The target is an N-acetyltransferase domain-containing protein from Microbacteriaceae: MLSAAGDLPSGTSDWYRSAKPPHLDLVAWNDGAIEGVVTGTFGFDYRDNPSFDSLELPTGPHAFLTRIYVTPTARRRGVGLDLLEAFADEALARRCAYVAGVVDQSSRHEEREKFFTNTGFVISDDHMIGARATEIIERITQLRR

The starting antibody Fv, numbered sequentially along each chain: VH: QVQLTESGPGLVAPSQSLSITCTVSGFSDSSHRLHWVRQPPGKGLEWLVVIKKDGSTYYNSALKSRLSISKDNSKSQVFLKMNSLQTDDTAMYYCARELYDFYWGQGTTLTVSS VL: DIELTQSPATLSVTPGDSVSLSCRASQSVQFFVHWYQQKSHESPRLLIKYAYYPASGIPSRFSGSGSGTDFTLSINSVETEDFGMYFCQQYNRRPNTFGGGTKLEIK

Folding the sequences together gives this model.
Amino acid sequence: MLSAAGDLPSGTSDWYRSAKPPHLDLVAWNDGAIEGVVTGTFGFDYRDNPSFDSLELPTGPHAFLTRIYVTPTARRRGVGLDLLEAFADEALARRCAYVAGVVDQSSRHEEREKFFTNTGFVISDDHMIGARATEIIERITQLRR
Amino acid sequence: QVQLTESGPGLVAPSQSLSITCTVSGFSDSSHRLHWVRQPPGKGLEWLVVIKKDGSTYYNSALKSRLSISKDNSKSQVFLKMNSLQTDDTAMYYCARELYDFYWGQGTTLTVSS
Amino acid sequence: DIELTQSPATLSVTPGDSVSLSCRASQSVQFFVHWYQQKSHESPRLLIKYAYYPASGIPSRFSGSGSGTDFTLSINSVETEDFGMYFCQQYNRRPNTFGGGTKLEIK
């Protein structure tokens, strides 16, 4: 089950209440426990942001995937795919055909890069990521078969 | 662990040129953007220049005529050159590696004094 | 170039006080603002990235808010190790300019 707001990082709740609509927090919830979260923003155009100049961005508006996190006990049960699919669906509902982001190069970055490439993202040499929202959904559908 | 170490001449006379070196170690992926930032004593931070993996650069327009940046990938070093030094170029000079955020070196002090 | 104006220039407080530091951009930077702490004789330390998200290991008393041109760094219950300089940086357009800084000092 996915829902807005939950056990989120400090300050996220205040932002969600005060700074809508560019931000969305979706929480994967099961049997009273939080299993993961996806956060991001919608409606900006990043073509003029030089951090994305290594990607060929289409005309905006774009979605920006800020965080996707799955608890250790919920990993490898498809929670990450559920969260990403919900984020891509929301991007399409908000007329954001393209999802951009960046891969954290701290711990477990190889596992994160594989997750994104498997779900349709290109990853630039600068570790920026991008994918069409429809490609993300199509790839997730294929992974579940 | 990523480490950045700046080295430079310390003291230089006005009108001369300098070269400051940033050595990057402890990270297996050299695909990054490297920035130079300076901080005059008791003042704020001024962004100077970035060099990307492909060698392309972007300079602070106010200083562009006096700055150049280059790199030596075989030694994991990036060089900042600055011409026509003046006393107001006295500052701490930092290199910083951009990936997800900035990883900063400890800085090297440049004093421009006659 | 995008100018960032930080206010106040100096903020004198007693440990335990809660404070807010302002950063205003001359044009929209969307949410591409980072906040840094710099203690005397140290390199800057990233506190908050993309206006809202703490860097790894940052205490929960630090939080960020804002979008467009107006941004705030909040410190709930200032501790003695929090005194120093605070800078914002915009990441929306090159050059990635910094604000002039706010000095947080003991009253």

All structures and binding outcomes here are computed predictions, not measurements.

## Mutant 1

How is heavy-chain Asp29Glu/light-chain Arg94Ser expected to bind relative to the starting antibody?

Prediction: Binding is likely much impaired. In the parent sequence, Asp29 in CDR-H1 hydrogen-bonds to target His127, while Arg94 in CDR-L3 rests on target Pro50 and forms a salt bridge with Asp53. The mutant cannot be placed reliably on the target, so its contacts are unknown. Neither mutation is kept.

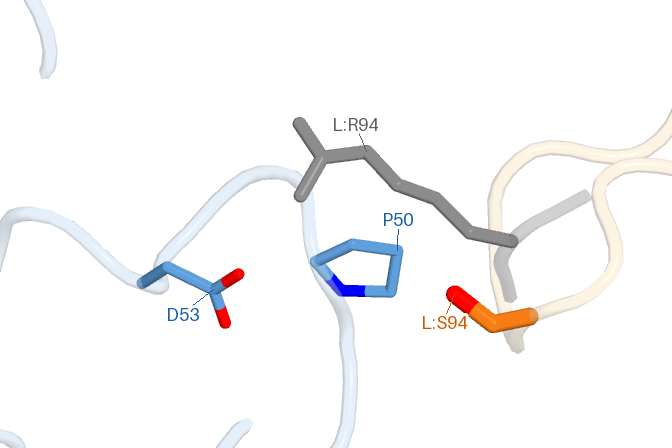
Light-chain Arg94Ser near target Pro50 and Asp53, with the old side chain gray, the new one orange and target residues blue. Dashes in these pictures mark polar contacts in a single prediction; the text follows the consensus of the predictions, so the two can differ.

## Mutant 2

Is binding preserved with light-chain Gln30Phe/Asn92Arg?

Prediction: No, it is expected to fall sharply. Gln30 in CDR-L1 lies against target Phe44, and Asn92 in CDR-L3 grazes target Asp48, Asn49 and Pro50. The larger replacements may fit poorly, but there is no dependable model of the complex to show this. The parent sequence stays.

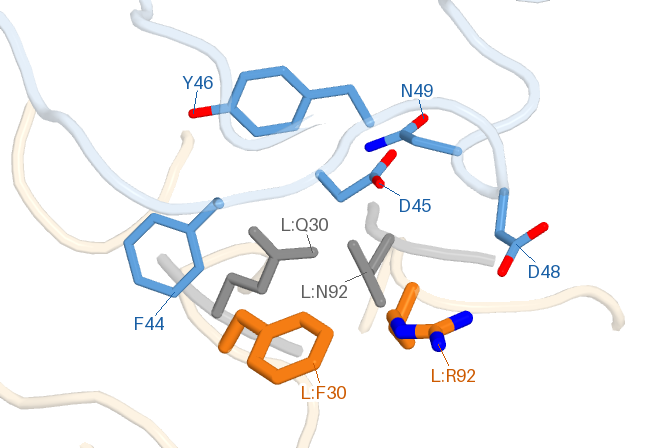
Light-chain Gln30Phe/Asn92Arg overlaid on the parent's pose, with target Phe44, Tyr46, Asp48 and Asn49.

## Mutant 3

Is heavy-chain Asp29Tyr/light-chain Arg94Leu likely to make the antibody stickier?

Prediction: No, likely far less sticky. Two charged residues, which meet target His127 and Asp53 respectively, give way to more hydrophobic ones. No trustworthy binding arrangement emerges, and the loss cannot be assigned to either mutation alone. Both are dropped.

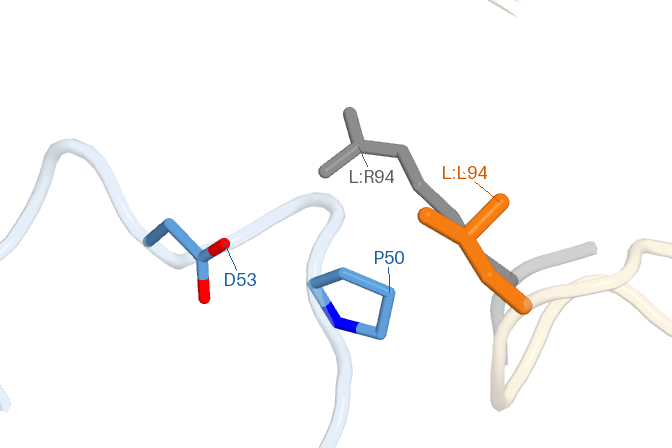
Light-chain Arg94Leu beside target Pro50 and Asp53.

## Mutant 4

Does light-chain Phe31Val disrupt association with the target?

Prediction: No, modelled association is promoted. Phe31 in CDR-L1 contacts target Thr41, Phe44, Tyr46 and Phe64; valine keeps the first two and adds His23. Light-chain Phe32 now reaches target Phe64, and light-chain Tyr50 reaches target Thr66. A smaller hydrophobic residue may let its neighbours settle onto this aromatic patch, outweighing lost salt bridges to target Asp48 and Asp125. This mutant becomes the parent sequence.

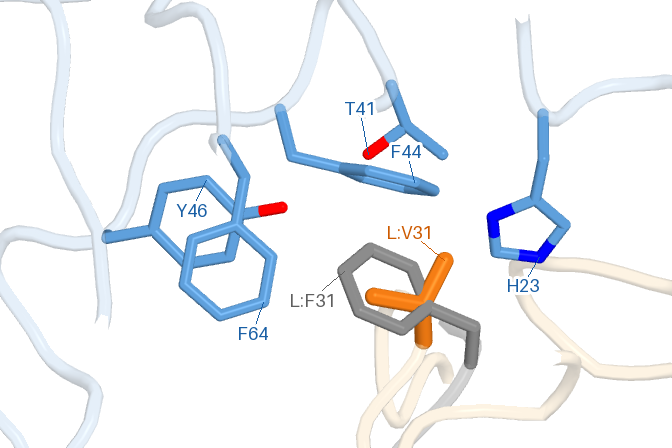
Light-chain Phe31Val among target His23, Thr41, Phe44, Tyr46 and Phe64.

## Mutant 5

What binding outcome is expected for light-chain Ser28Arg?

Prediction: Binding is likely impaired relative to the parent sequence. Neither serine nor arginine at this CDR-L1 position touches the target consistently, so the contacts do not explain the decline. Serine stays.

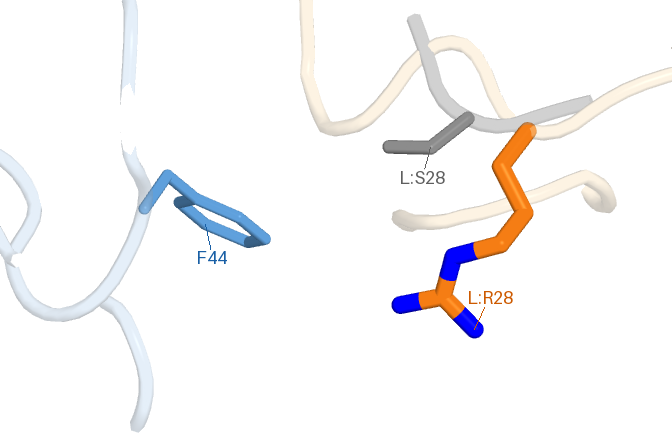
Light-chain Ser28Arg with target Phe44.

## Mutant 6

Does light-chain Tyr53Leu/Arg93Lys preserve binding?

Prediction: Yes, predicted binding is preserved and improved. In CDR-L2, Tyr53 leans on target Arg67, whereas leucine only brushes Thr66 and Arg67. In CDR-L3, lysine gives up arginine's hydrogen bond to the backbone of target Asp48. However, light-chain Tyr52 gains packing and a hydrogen bond with target Thr66, perhaps because its neighbour is smaller. Both mutations enter the parent sequence, their separate effects unknown.

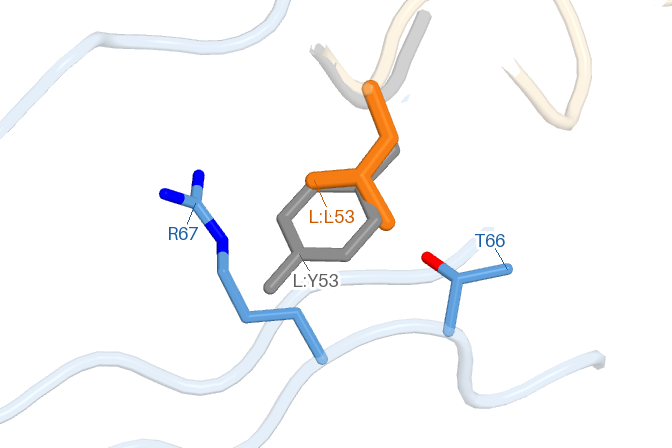
Light-chain Tyr53Leu beside target Thr66 and Arg67.

## Mutant 7

Should heavy-chain Arg33Asn/Glu98Thr make the antibody stickier?

Prediction: No, likely much less sticky. Arg33 in CDR-H1 forms salt bridges with target Asp53 and Asp126 and hydrogen-bonds to the backbone of Pro50 and Ser51. Asparagine, shorter and neutral, manages just a hydrogen bond to target Asp53. In CDR-H3, Glu98Thr removes a faint contact with target Ser51, and the antibody as a whole shifts. Losing a positive charge between two acids is a plausible cause, though untested alone. Neither mutation is kept.

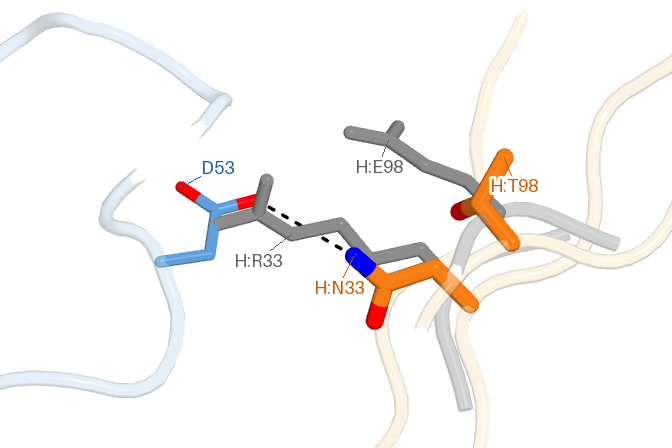
Heavy-chain Arg33Asn/Glu98Thr with target Asp53, the parent overlaid on the mutant's pose.

## Mutant 8

Does light-chain Ser28Phe disrupt association?

Prediction: Yes, modelled association is severely disrupted. Phenylalanine packs against target Phe44, which serine only skims, but the antibody moves. Heavy-chain His32 loses its hold on target His127, and heavy-chain Arg33 its packing with target Ser51, although heavy-chain Lys53 regains its salt bridge to target Asp125. Bulk here may cost more elsewhere than it gains locally. Serine stays.

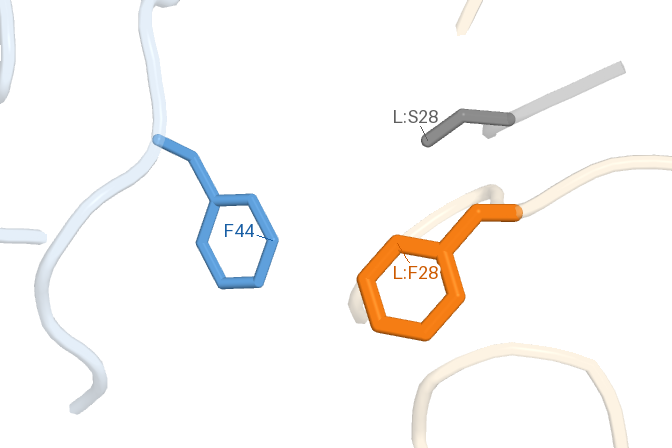
Light-chain Ser28Phe beside target Phe44.

## Mutant 9

How should heavy-chain Lys52Leu/light-chain Arg94Tyr compare with the parent sequence?

Prediction: Binding is likely comparable. Lys52 in CDR-H2 pairs with target Asp53 and Asp126 and hydrogen-bonds to Ser54; leucine makes no lasting contact. Tyr94 keeps arginine's packing on target Pro50 without its salt bridge to Asp53. These charge pairs seem dispensable, possibly because water competes for exposed charges. The parent sequence is unchanged.

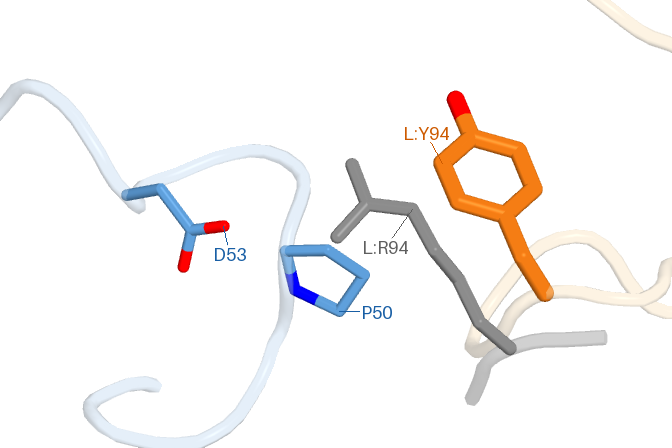
Light-chain Arg94Tyr beside target Pro50 and Asp53.

## Mutant 10

Is binding preserved with heavy-chain Leu99Asn/light-chain Arg94Tyr?

Prediction: Yes, and it is expected to improve. Leu99 in CDR-H3 contacts target Gln105 and His127, while asparagine retains only Gln105. Tyr94 again rests on target Pro50, and heavy-chain His32 loses its hydrogen bond to target His127. These contacts do not explain the gain. Asparagine may suit the polar surroundings better than leucine, but it is not tested alone. Both mutations join the parent sequence.

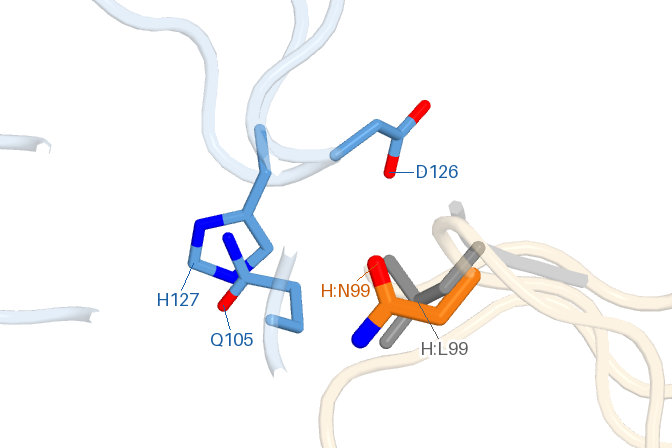
Heavy-chain Leu99Asn with target Gln105, Asp126 and His127.

## Mutant 11

Is heavy-chain Gly55Asp/light-chain Tyr52Phe likely to make the antibody stickier?

Prediction: No, binding is likely about unchanged. Neither residue at CDR-H2 position 55 engages the target steadily. In CDR-L2, phenylalanine still covers target Ala19, His23 and Thr39, trading tyrosine's packing and hydrogen bond with Arg67 for packing on Thr66. The ring appears to matter more than the hydroxyl. Neither mutation is adopted.

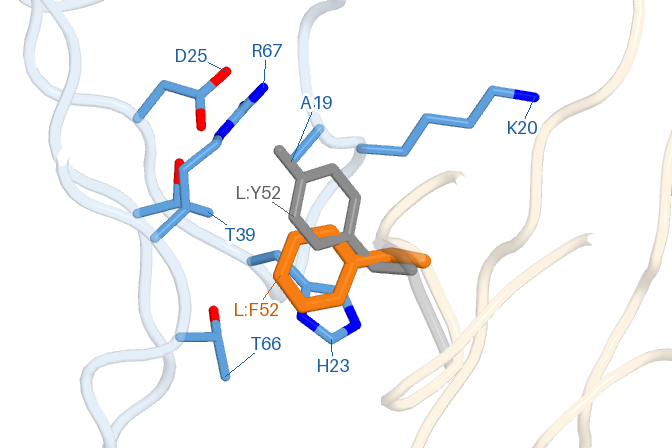
Light-chain Tyr52Phe among target Ala19, His23, Thr39, Thr66 and Arg67.

## Mutant 12

Does light-chain Ser28Gln/Lys93Met disrupt association?

Prediction: Yes, computed association is weakened. Gln28 settles against target Phe44, while Met93, like lysine, hardly reaches target Pro50. Light-chain framework residues Ser63 and Ser65 lose their contacts with target Lys20. This fits a preference for a small residue at light-chain position 28, though removing the lysine's charge could contribute. Both mutations are dropped.

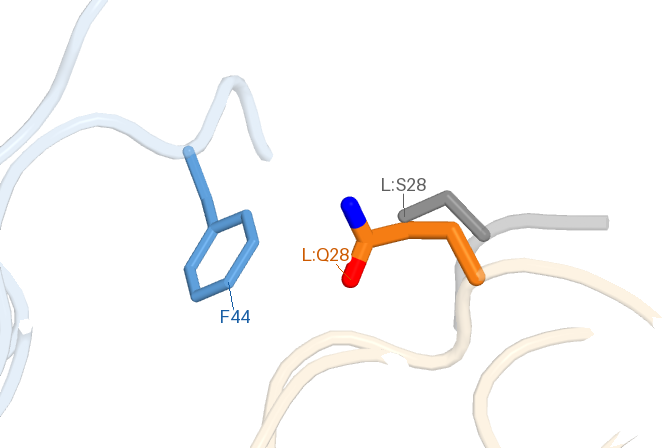
Light-chain Ser28Gln beside target Phe44.

## Mutant 13

What binding outcome is expected for light-chain Phe32Trp/Leu53Phe?

Prediction: Binding is likely impaired. Trp32 in CDR-L1 meets the same target residues as phenylalanine: Tyr46, Asn49, Ser51, Phe52 and Phe64. Phe53 leaves target Arg67 for Thr39, Gly40 and Thr66. Among other rearrangements, light-chain Val31 swaps target Phe64 for Phe44, and light-chain Tyr52 loses target Thr39 while hydrogen-bonding to Asp25. The added bulk may displace these neighbours. The parent sequence stays.

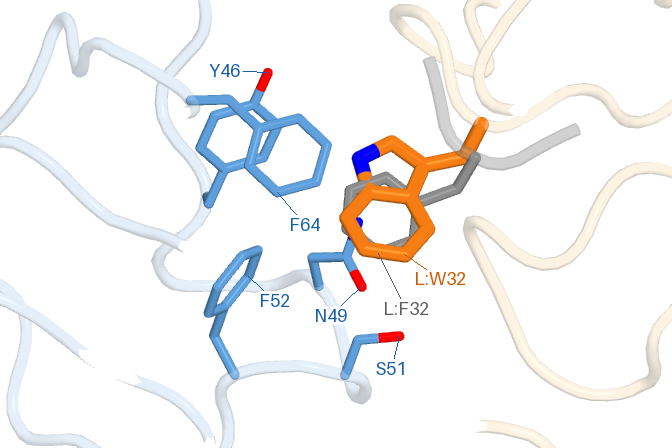
Light-chain Phe32Trp among target Tyr46, Asn49, Ser51, Phe52 and Phe64.

## Mutant 14

Is binding preserved with light-chain Leu53Trp?

Prediction: No, predicted binding is reduced. Tryptophan keeps contact with target Arg67 and adds Thr66. Despite some gains elsewhere, heavy-chain Tyr100 loses its hydrogen bond to the backbone of target Thr66, and light-chain Val31 leaves target His23. A large ring may crowd this shared stretch of strand. Leucine stays.

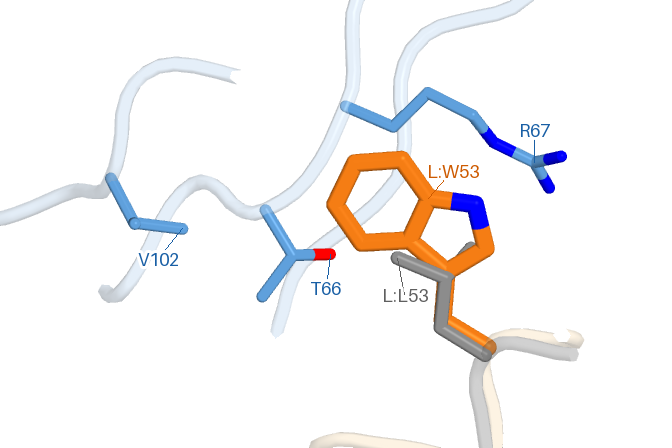
Light-chain Leu53Trp with target Thr66, Arg67 and Val102.

## What does this target want from a binder?

The best design, predicted to bind far better than the start, carries heavy-chain Leu99Asn and light-chain Phe31Val/Tyr53Leu/Arg93Lys/Arg94Tyr: VH: QVQLTESGPGLVAPSQSLSITCTVSGFSDSSHRLHWVRQPPGKGLEWLVVIKKDGSTYYNSALKSRLSISKDNSKSQVFLKMNSLQTDDTAMYYCARENYDFYWGQGTTLTVSS VL: DIELTQSPATLSVTPGDSVSLSCRASQSVQVFVHWYQQKSHESPRLLIKYAYLPASGIPSRFSGSGSGTDFTLSINSVETEDFGMYFCQQYNKYPNTFGGGTKLEIK

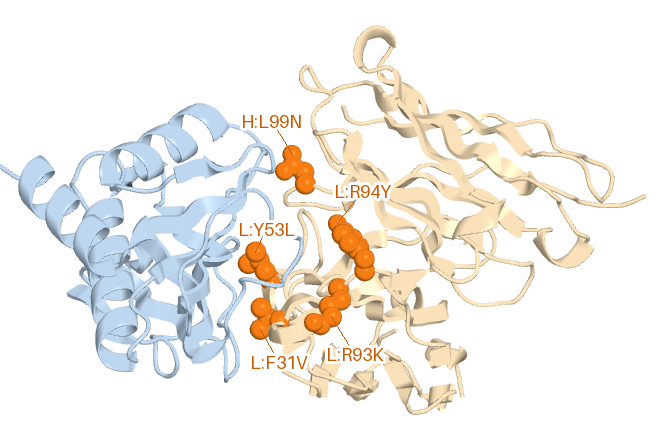
The final complex, with the target pale blue, the antibody pale orange and mutated side chains as orange spheres.

On the light chain, the predictions favor aromatic residues beside smaller hydrophobic ones. Phe32 covers target Tyr46, Phe52 and Phe64; Tyr50 meets target Phe64, Thr66 and Val102; and a ring at position 52 lies on target His23 and Thr39. Valine at 31 and leucine at 53 flank them. Polar Gln30 engages the target loop around Tyr46, tyrosine serves at 94 against target Pro50, and the framework reaches target Arg17 and Lys20.

On the heavy chain, they favor positive charge facing the target's acids, with Arg33 at target Asp126 apparently harder to replace than Lys52 at target Asp53. Polar Asn99 sits against target Gln105, and Tyr100, never varied, spans target Val102 to Asp104.

The predictions argue against enlarging light-chain Ser28 or placing an aromatic ring at light-chain position 53. Paired mutations also suggest caution at heavy-chain Asp29 and Glu98 and light-chain Gln30, Phe32 and Asn92. Overall, they favor side chains that leave their neighbours room over bulk that adds a local contact.